The binder covers a patch of β-strands and adjoining loops on a glyoxalase/bleomycin resistance/dioxygenase family protein from Actinomycetes. The surface mixes hydrophobic side chains with acidic ones and stretches of exposed backbone.

Target sequence: MSTTFIGITYDARDAERVARFWGAVLGRRVADGASTEHATVLAADPDGGGPRISFHQVPESKTVKNRLHIDLMSTDPARELERILGLGATIVAEQSVGDLRWTTLADPEGNEFDLIAGLA

Starting design, a 91-residue minibinder: SLLEELLRVDLKNNPEAREAMREYFGPDAAEEFLSALDAAKKDPSKRQRLLAFLMMVFKERPPAQREEIYKEIKDFAMRLHSDAIRRRRAQ

Here is the predicted structure of the unmutated complex.
Amino acid sequence: MSTTFIGITYDARDAERVARFWGAVLGRRVADGASTEHATVLAADPDGGGPRISFHQVPESKTVKNRLHIDLMSTDPARELERILGLGATIVAEQSVGDLRWTTLADPEGNEFDLIAGLA
Amino acid sequence: SLLEELLRVDLKNNPEAREAMREYFGPDAAEEFLSALDAAKKDPSKRQRLLAFLMMVFKERPPAQREEIYKEIKDFAMRLHSDAIRRRRAQ
Repeated sequence: MSTTFIGITYDARDAERVARFWGAVLGRRVADGASTEHATVLAADPDGGGPRISFHQVPESKTVKNRLHIDLMSTDPARELERILGLGATIVAEQSVGDLRWTTLADPEGNEFDLIAGLA
Repeated sequence: SLLEELLRVDLKNNPEAREAMREYFGPDAAEEFLSALDAAKKDPSKRQRLLAFLMMVFKERPPAQREEIYKEIKDFAMRLHSDAIRRRRAQ
């Protein structure tokens, strides 16, 4: 098989703003030349962290739930939640099942993602 | 907790428990689950991987079903642990 998964591209109203949000959340670099029209969060180093995430400007705002959902897990979820909110995320919901916990958040473009409470 | 109950199940000396878990989760999900559980038993730093699998199991289900599924899995793990103890005492 010759097909390779190389990245994800999002539509955005302001590609640079949301790319800088995700770069800061993931601790990854935003490629030089970022603009409102186009920005890229570079892939993590070869040992993990996932592929590049690119953003391409569209005139439309998001009005419905995303069909795609990023999942994050943290060993210090309270501190990370505070940090990610300070970067411009908003809380959509607090979730639980039994003793398991996660927070559904939205990025500055309104894309939903989860921060899952991991083990310390 | 659910994680603690799953970690208590003796999979090394109880092949019946491994088979019961395969029957409960189905063949594809069971391979991933048992691999994560075996790793977490050997190395506590691998418990995050097991937790990640469990979180995805619950998030794939409708919200209204999640608490019931949590209870079912926890009770299932408790039964496997209790059955293993009873079998050893009957020997």

The binder's fourth helix lies across the target's Met73, Leu100, Trp102 and Ile116, reaching Leu119 at one end and Asp71 and Asp114 at the other. Its fifth helix meets the target's turn from Val97 to Leu100. All structures and outcomes here come from computer prediction rather than experiment.

## Variant 1: A52S + E67A

A52S + E67A leaves computed binding about level with the starting design. The binder's Ser52 only grazes the target's Met73, which alanine rested against, and Ala67 gives up glutamate's hydrogen bond to the target's Gly98 backbone and most of its contact with Val97. New hydrogen bonds from the binder's Leu2 and Tyr70 to the target's Asp99 may compensate. Neither mutation is kept.

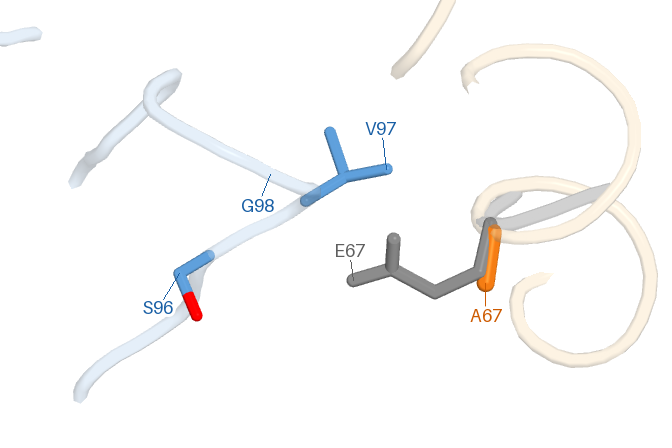
E67A beside the target's Ser96, Val97 and Gly98, with the old side chain gray, the new one orange and target residues blue. Dashes in these pictures mark polar contacts in a single prediction; only those that persist from model to model count as bonds in the text.

## Variant 2: Q48S + Y70L

Q48S + Y70L comes out behind in the prediction. The binder's Gln48 hydrogen-bonded to the target's Leu119 backbone, and the shorter serine does not. The binder's Tyr70 lay along the target's Val97, Gly98 and Leu100 and hydrogen-bonded to Asp99, whereas leucine keeps only Val97. Both ends of the interface loosen, so either mutation could be responsible.

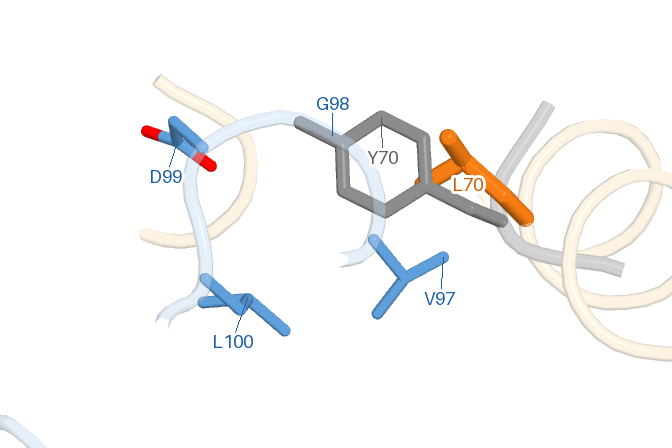
Y70L with the target's Val97, Gly98, Asp99 and Leu100.

## Variant 3: L2Y + K59M

L2Y + K59M is predicted to bind far more weakly. No reliable arrangement of the complex emerges, so the new contacts are unknown. Previously, the binder's Leu2 only brushed the target's Asp99, while its Lys59 formed salt bridges with the target's Asp71 and Asp114. Uncharged methionine cannot replace those bridges, making it the likelier cause.

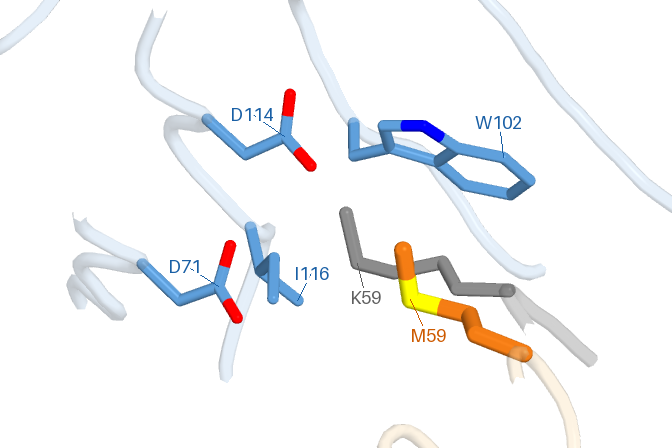
K59M with the target's Asp71, Trp102, Asp114 and Ile116.

## Variant 4: M55F

With M55F, predicted affinity hardly moves. The binder's Met55, midway along the fourth helix, sits against the target's Leu100, Trp102 and Ile116. Phenylalanine keeps the last two but loses Leu100. This hydrophobic patch seems to accept a ring without rewarding it, and methionine stays.

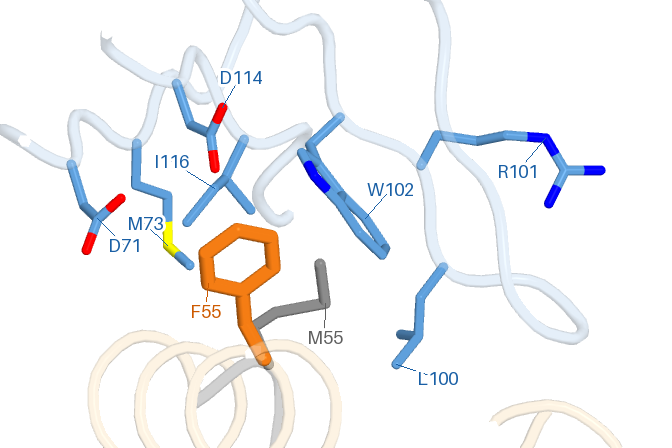
M55F among target residues including Leu100, Trp102 and Ile116.

## Variant 5: M55P

Computed binding goes down with M55P. Of methionine's partners on the target, proline retains only Ile116, and the binder's Gln48 lets go of the target's Gly118 and Leu119. Proline lacks the backbone NH that a helix relies on, so it may distort the fourth helix as well as covering less of the patch.

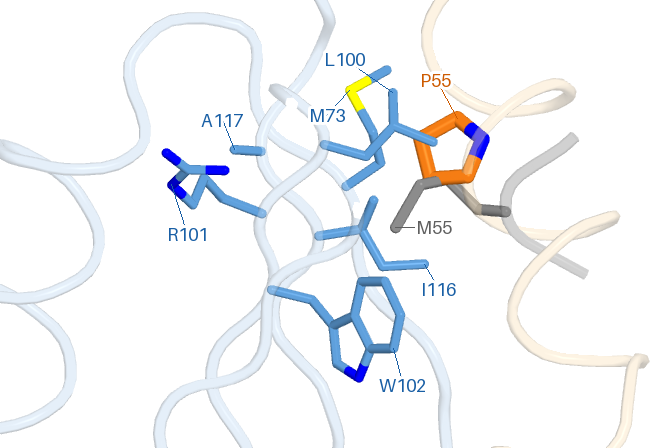
M55P near the target's Leu100, Trp102 and Ile116.

## Variant 6: M55V

M55V is expected to enhance affinity, and it becomes the best design so far. Valine reaches the same target residues as methionine: Leu100, Trp102 and Ile116. The binder's Lys59 loses contact with Ile116, while its Leu2 backbone and Tyr70 gain hydrogen bonds to the target's Asp99. A compact side chain may let the helix seat better. The new bonds are unlikely to be the whole explanation, since variant 1 also had them.

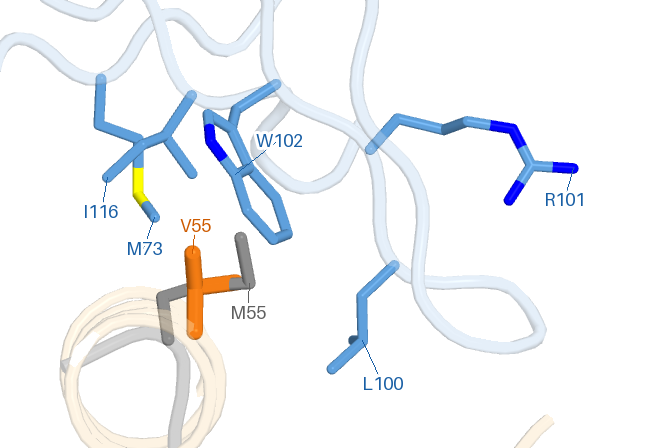
M55V with the target's Leu100, Trp102 and Ile116.

## Variant 7: L2Y + R66S

L2Y + R66S makes no appreciable difference to the prediction and is set aside. The binder's Tyr2 keeps the backbone hydrogen bond to the target's Asp99 and adds contact with Leu100. Its Ser66 still meets the target's Val97, as arginine did, although the neighboring Glu67 loses its bond to the target's Gly98. That L2Y is tolerated here casts more suspicion on K59M in variant 3.

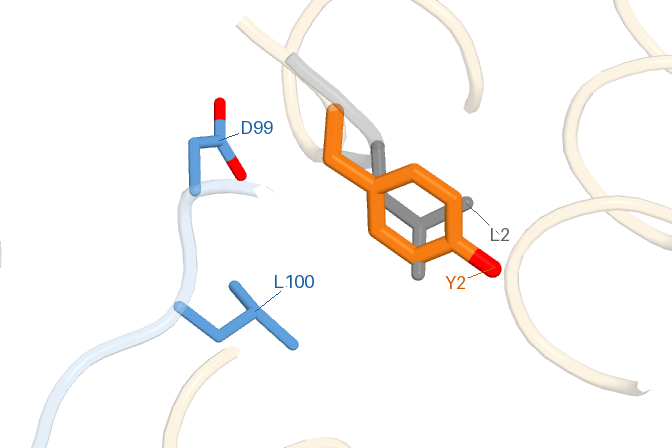
L2Y beside the target's Asp99 and Leu100.

## Variant 8: V55Y + R66Y

The result for V55Y + R66Y is a predicted loss. The binder's Tyr55 keeps valine's partners, adds the target's Met73 and Arg101, and hydrogen-bonds to the backbone of Arg101 and Ala117. Its Tyr66 adds the target's Trp102. Yet the binder's Leu2, Ala52 and Glu67 lose their holds on the target's Asp99, Met73 and Val97, respectively. The bulky rings may make their own contacts at the expense of the overall fit.

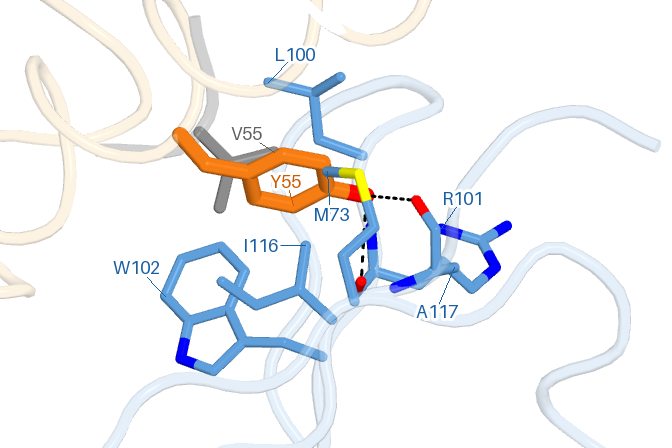
V55Y with the target's Met73, Leu100, Arg101, Trp102, Ile116 and Ala117.

## Variant 9: L51E + E67M

L51E + E67M is expected to reduce affinity. The binder's Glu51 stays against the target's Gly118 and Leu119 and gains a hydrogen bond to the Leu119 backbone, but the binder's Gln48 loses its own bond there and Leu3 loses contact. Met67 on the binder touches the target's Gly98 without glutamate's hydrogen bond. Partly burying a negative charge at position 51 could be costly, though the pair cannot be separated.

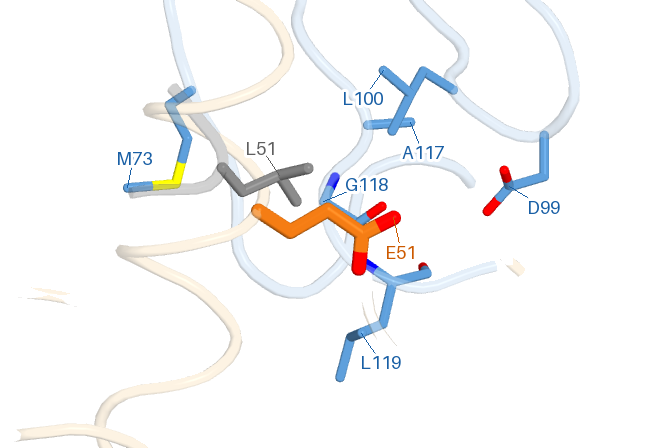
L51E near the target's Ala117, Gly118 and Leu119.

## Variant 10: L51H + F58M

L51H + F58M comes out ahead in the prediction and is the new best design so far. Where leucine only rested against the target's Gly118 and Leu119, the binder's His51 touches Leu100 and Leu119 and hydrogen-bonds to the backbone of Arg101 and Ala117. Its Met58 keeps phenylalanine's contacts with the target's Val97 and Leu100. Histidine can satisfy backbone groups without carrying a charge, which may suit this spot, but the more flexible methionine could also contribute.

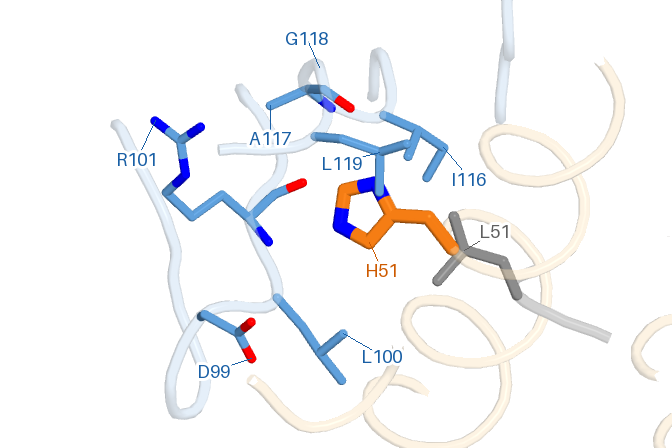
L51H with the target's Leu100, Arg101, Ala117, Gly118 and Leu119.

## Variant 11: I85L

Computed binding is essentially unchanged by I85L. This position lies far along the binder's fifth helix, where neither side chain makes lasting contact with the target. The swap is not carried forward.

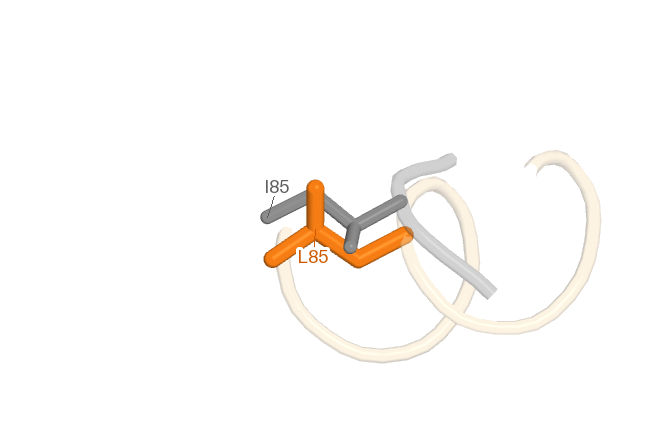
I85L, with no target residue close enough to be drawn.

## Variant 12: R49K + K59R

R49K + K59R is predicted to bind more weakly. The binder's Lys49 retains little of arginine's contact with the target's Met73. Its Arg59 preserves the salt bridges to the target's Asp71 and Asp114, but the binder's Gln48, Ala52 and Met56 lose contacts with the target's Ala117, Ile116 and Asp71, respectively. Both swaps conserve charge, so side-chain shape probably matters at one or both positions.

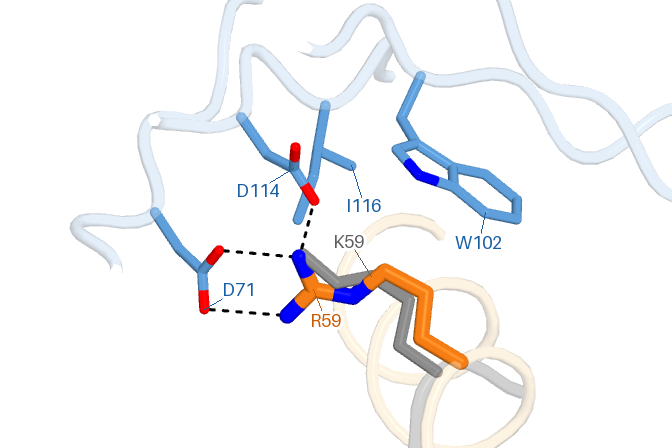
K59R with the target's Asp71, Trp102, Asp114 and Ile116.

## Variant 13: M56Q + V57L

M56Q + V57L brings a predicted gain, and both mutations join the best design so far. The binder's Met56 merely leaned on the target's Asp71, whereas glutamine hydrogen-bonds to it. An amide is a natural partner for a carboxylate, so this is a plausible source of the gain. Position 57 has no lasting target contact before or after, but leucine favors helices more than valine does and may help indirectly. The binder's Gln48 also shifts, touching the target's Thr75 and Leu119.

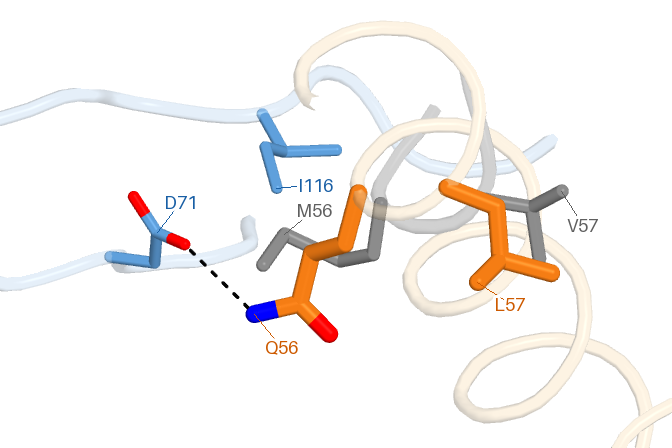
M56Q and V57L with the target's Asp71 and Ile116.

## Variant 14: N14D + R47A

With N14D + R47A, computed binding drops sharply. The binder's position 14 is in a loop with no lasting target contact, and its Arg47 only skimmed the target's Leu119, so the direct contacts do not explain the drop. The modelled pose does shift: the binder's Gln48 leaves the target's Leu119, its Val55 leaves Leu100, and its N-terminus makes new contacts with Asp99.

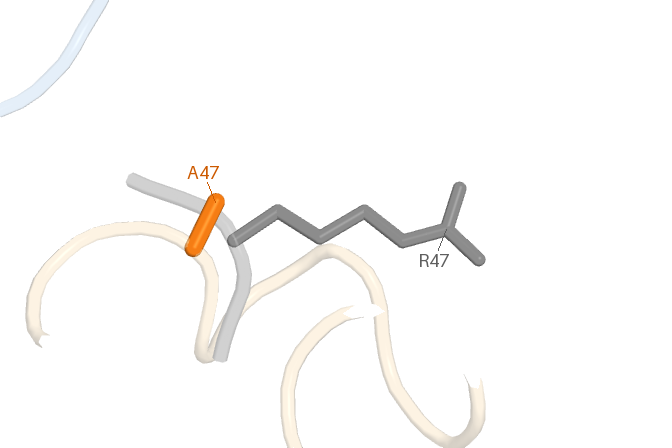
R47A, with the old binder laid onto the new pose and no target residue close enough to be drawn.

## Variant 15: E68T

E68T neither helps nor hurts in the prediction. Although it is next to Glu67 in the binder's fifth helix, position 68 does not steadily engage the target as either glutamate or threonine. Glutamate stays.

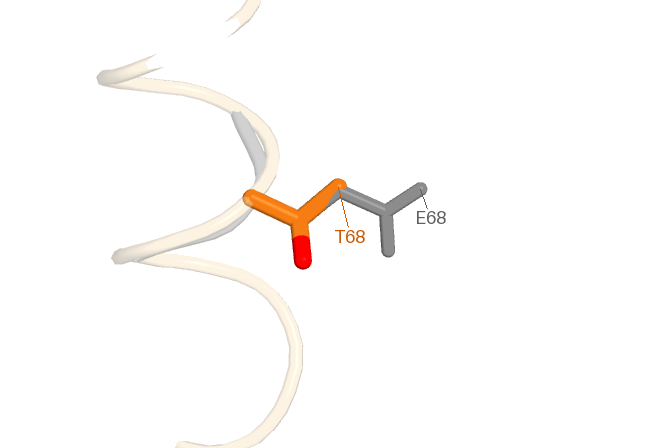
E68T, with no target residue near enough to show.

## Variant 16: R47A + L50A

Predicted affinity holds steady with R47A + L50A, and neither is adopted. The binder's Ala47 skims the target's Leu119 much as arginine did, and its position 50 stays off the interface. Since R47A is tolerated here, the loss in variant 14 may stem from N14D or from that particular combination.

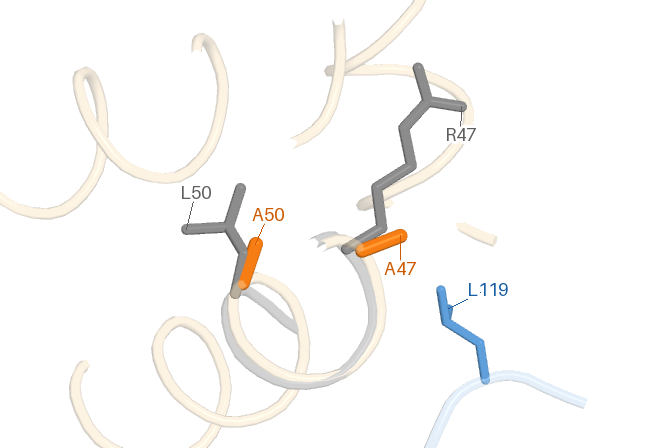
R47A and L50A with the target's Leu119.

## Variant 17: Q56P + Y70L

Q56P + Y70L falls far behind in the prediction, and the complex cannot be modelled reliably. Proline removes the amide that bonded to the target's Asp71 and may kink the binder's fourth helix. Leucine lacks the ring and hydroxyl with which the binder's Tyr70 held the target's turn around Asp99. Both variants containing Y70L have lost ground, though each carried another mutation.

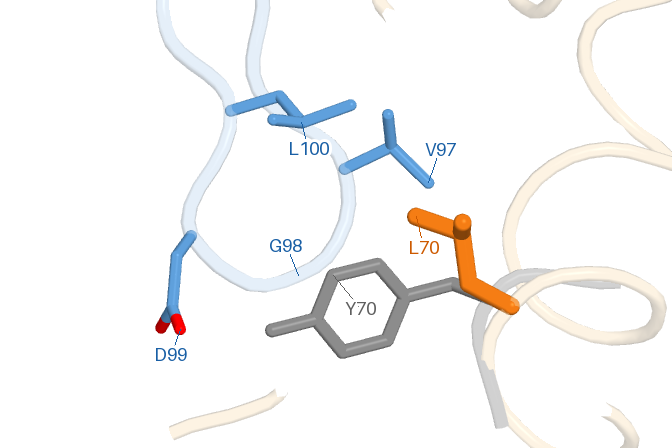
Y70L with the target's Val97, Gly98, Asp99 and Leu100.

## Variant 18: E19A + A29S

E19A + A29S gives much the same computed binding as the best design so far. These positions sit in the binder's second and third helices, without lasting target contact before or after. Neither mutation is retained.

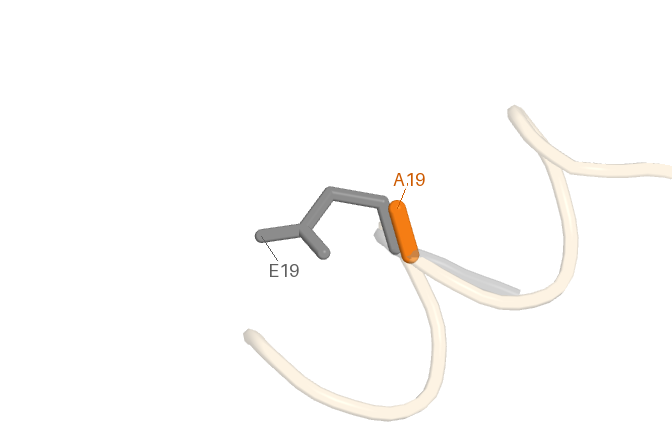
E19A, with no target residue within drawing distance.

## Variant 19: L3Y + L54I

For L3Y + L54I, computed binding goes down. The binder's Tyr3 still meets the target's Leu119, but its Ile54 largely loses leucine's contact with the target's Leu100. The binder's Glu67 regains its hydrogen bond to the target's Gly98 backbone, which is not enough. Isoleucine branches closer to the backbone and may cover Leu100 less well, though the larger tyrosine could share the blame.

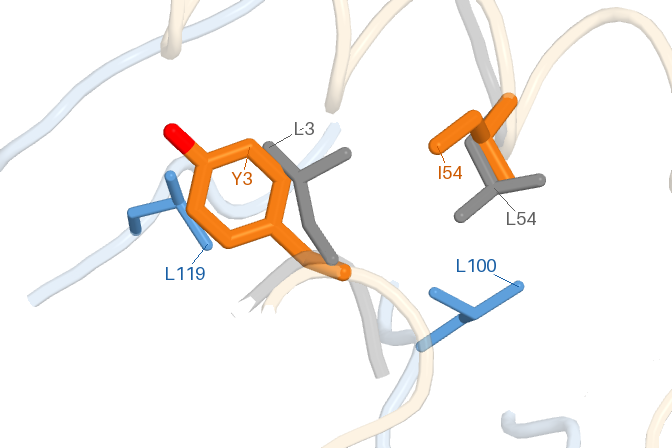
L3Y and L54I with the target's Leu100 and Leu119.

## What this target wants

The best design overall is variant 13, carrying L51H + M55V + M56Q + V57L + F58M. It is predicted to bind far more tightly than the starting design, with a confidently modelled interface.

Final design: SLLEELLRVDLKNNPEAREAMREYFGPDAAEEFLSALDAAKKDPSKRQRLHAFLVQLMKERPPAQREEIYKEIKDFAMRLHSDAIRRRRAQ

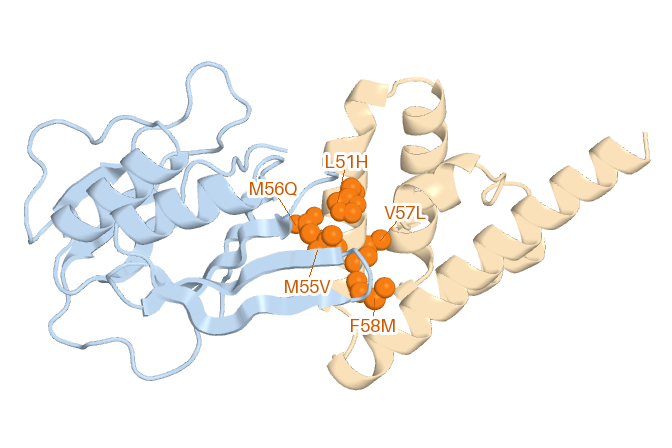
The final complex, with the target pale blue, the binder pale orange and side chains that differ from the start as orange spheres.

The predictions favor a hydrophobic center with a compact side chain at binder position 55. Valine does best there against the target's Leu100, Trp102 and Ile116, and it is the only gain traced to a single mutation. The binder's Leu54 and Met58 complete the cover over Leu100.

Around that center, they favor matched polar partners. The binder's Lys59 pairs with the target's Asp71 and Asp114, and its Gln56 hydrogen-bonds to Asp71. At one end, the binder's His51 and Gln48 bond to the target's backbone at Ala117 and Leu119, respectively. At the other, its Tyr70 lies along the target's turn and, with the backbone of Leu2, holds Asp99. Binder positions 66 and 67 seem more forgiving.

The predictions argue against proline in the binder's fourth helix. More tentatively, because these mutations came in pairs, they also disfavor losing the charge at position 59, replacing Tyr70 with leucine, and placing glutamate at 51 or tyrosine at 55. Extra contacts alone do not improve computed binding when the surrounding fit suffers.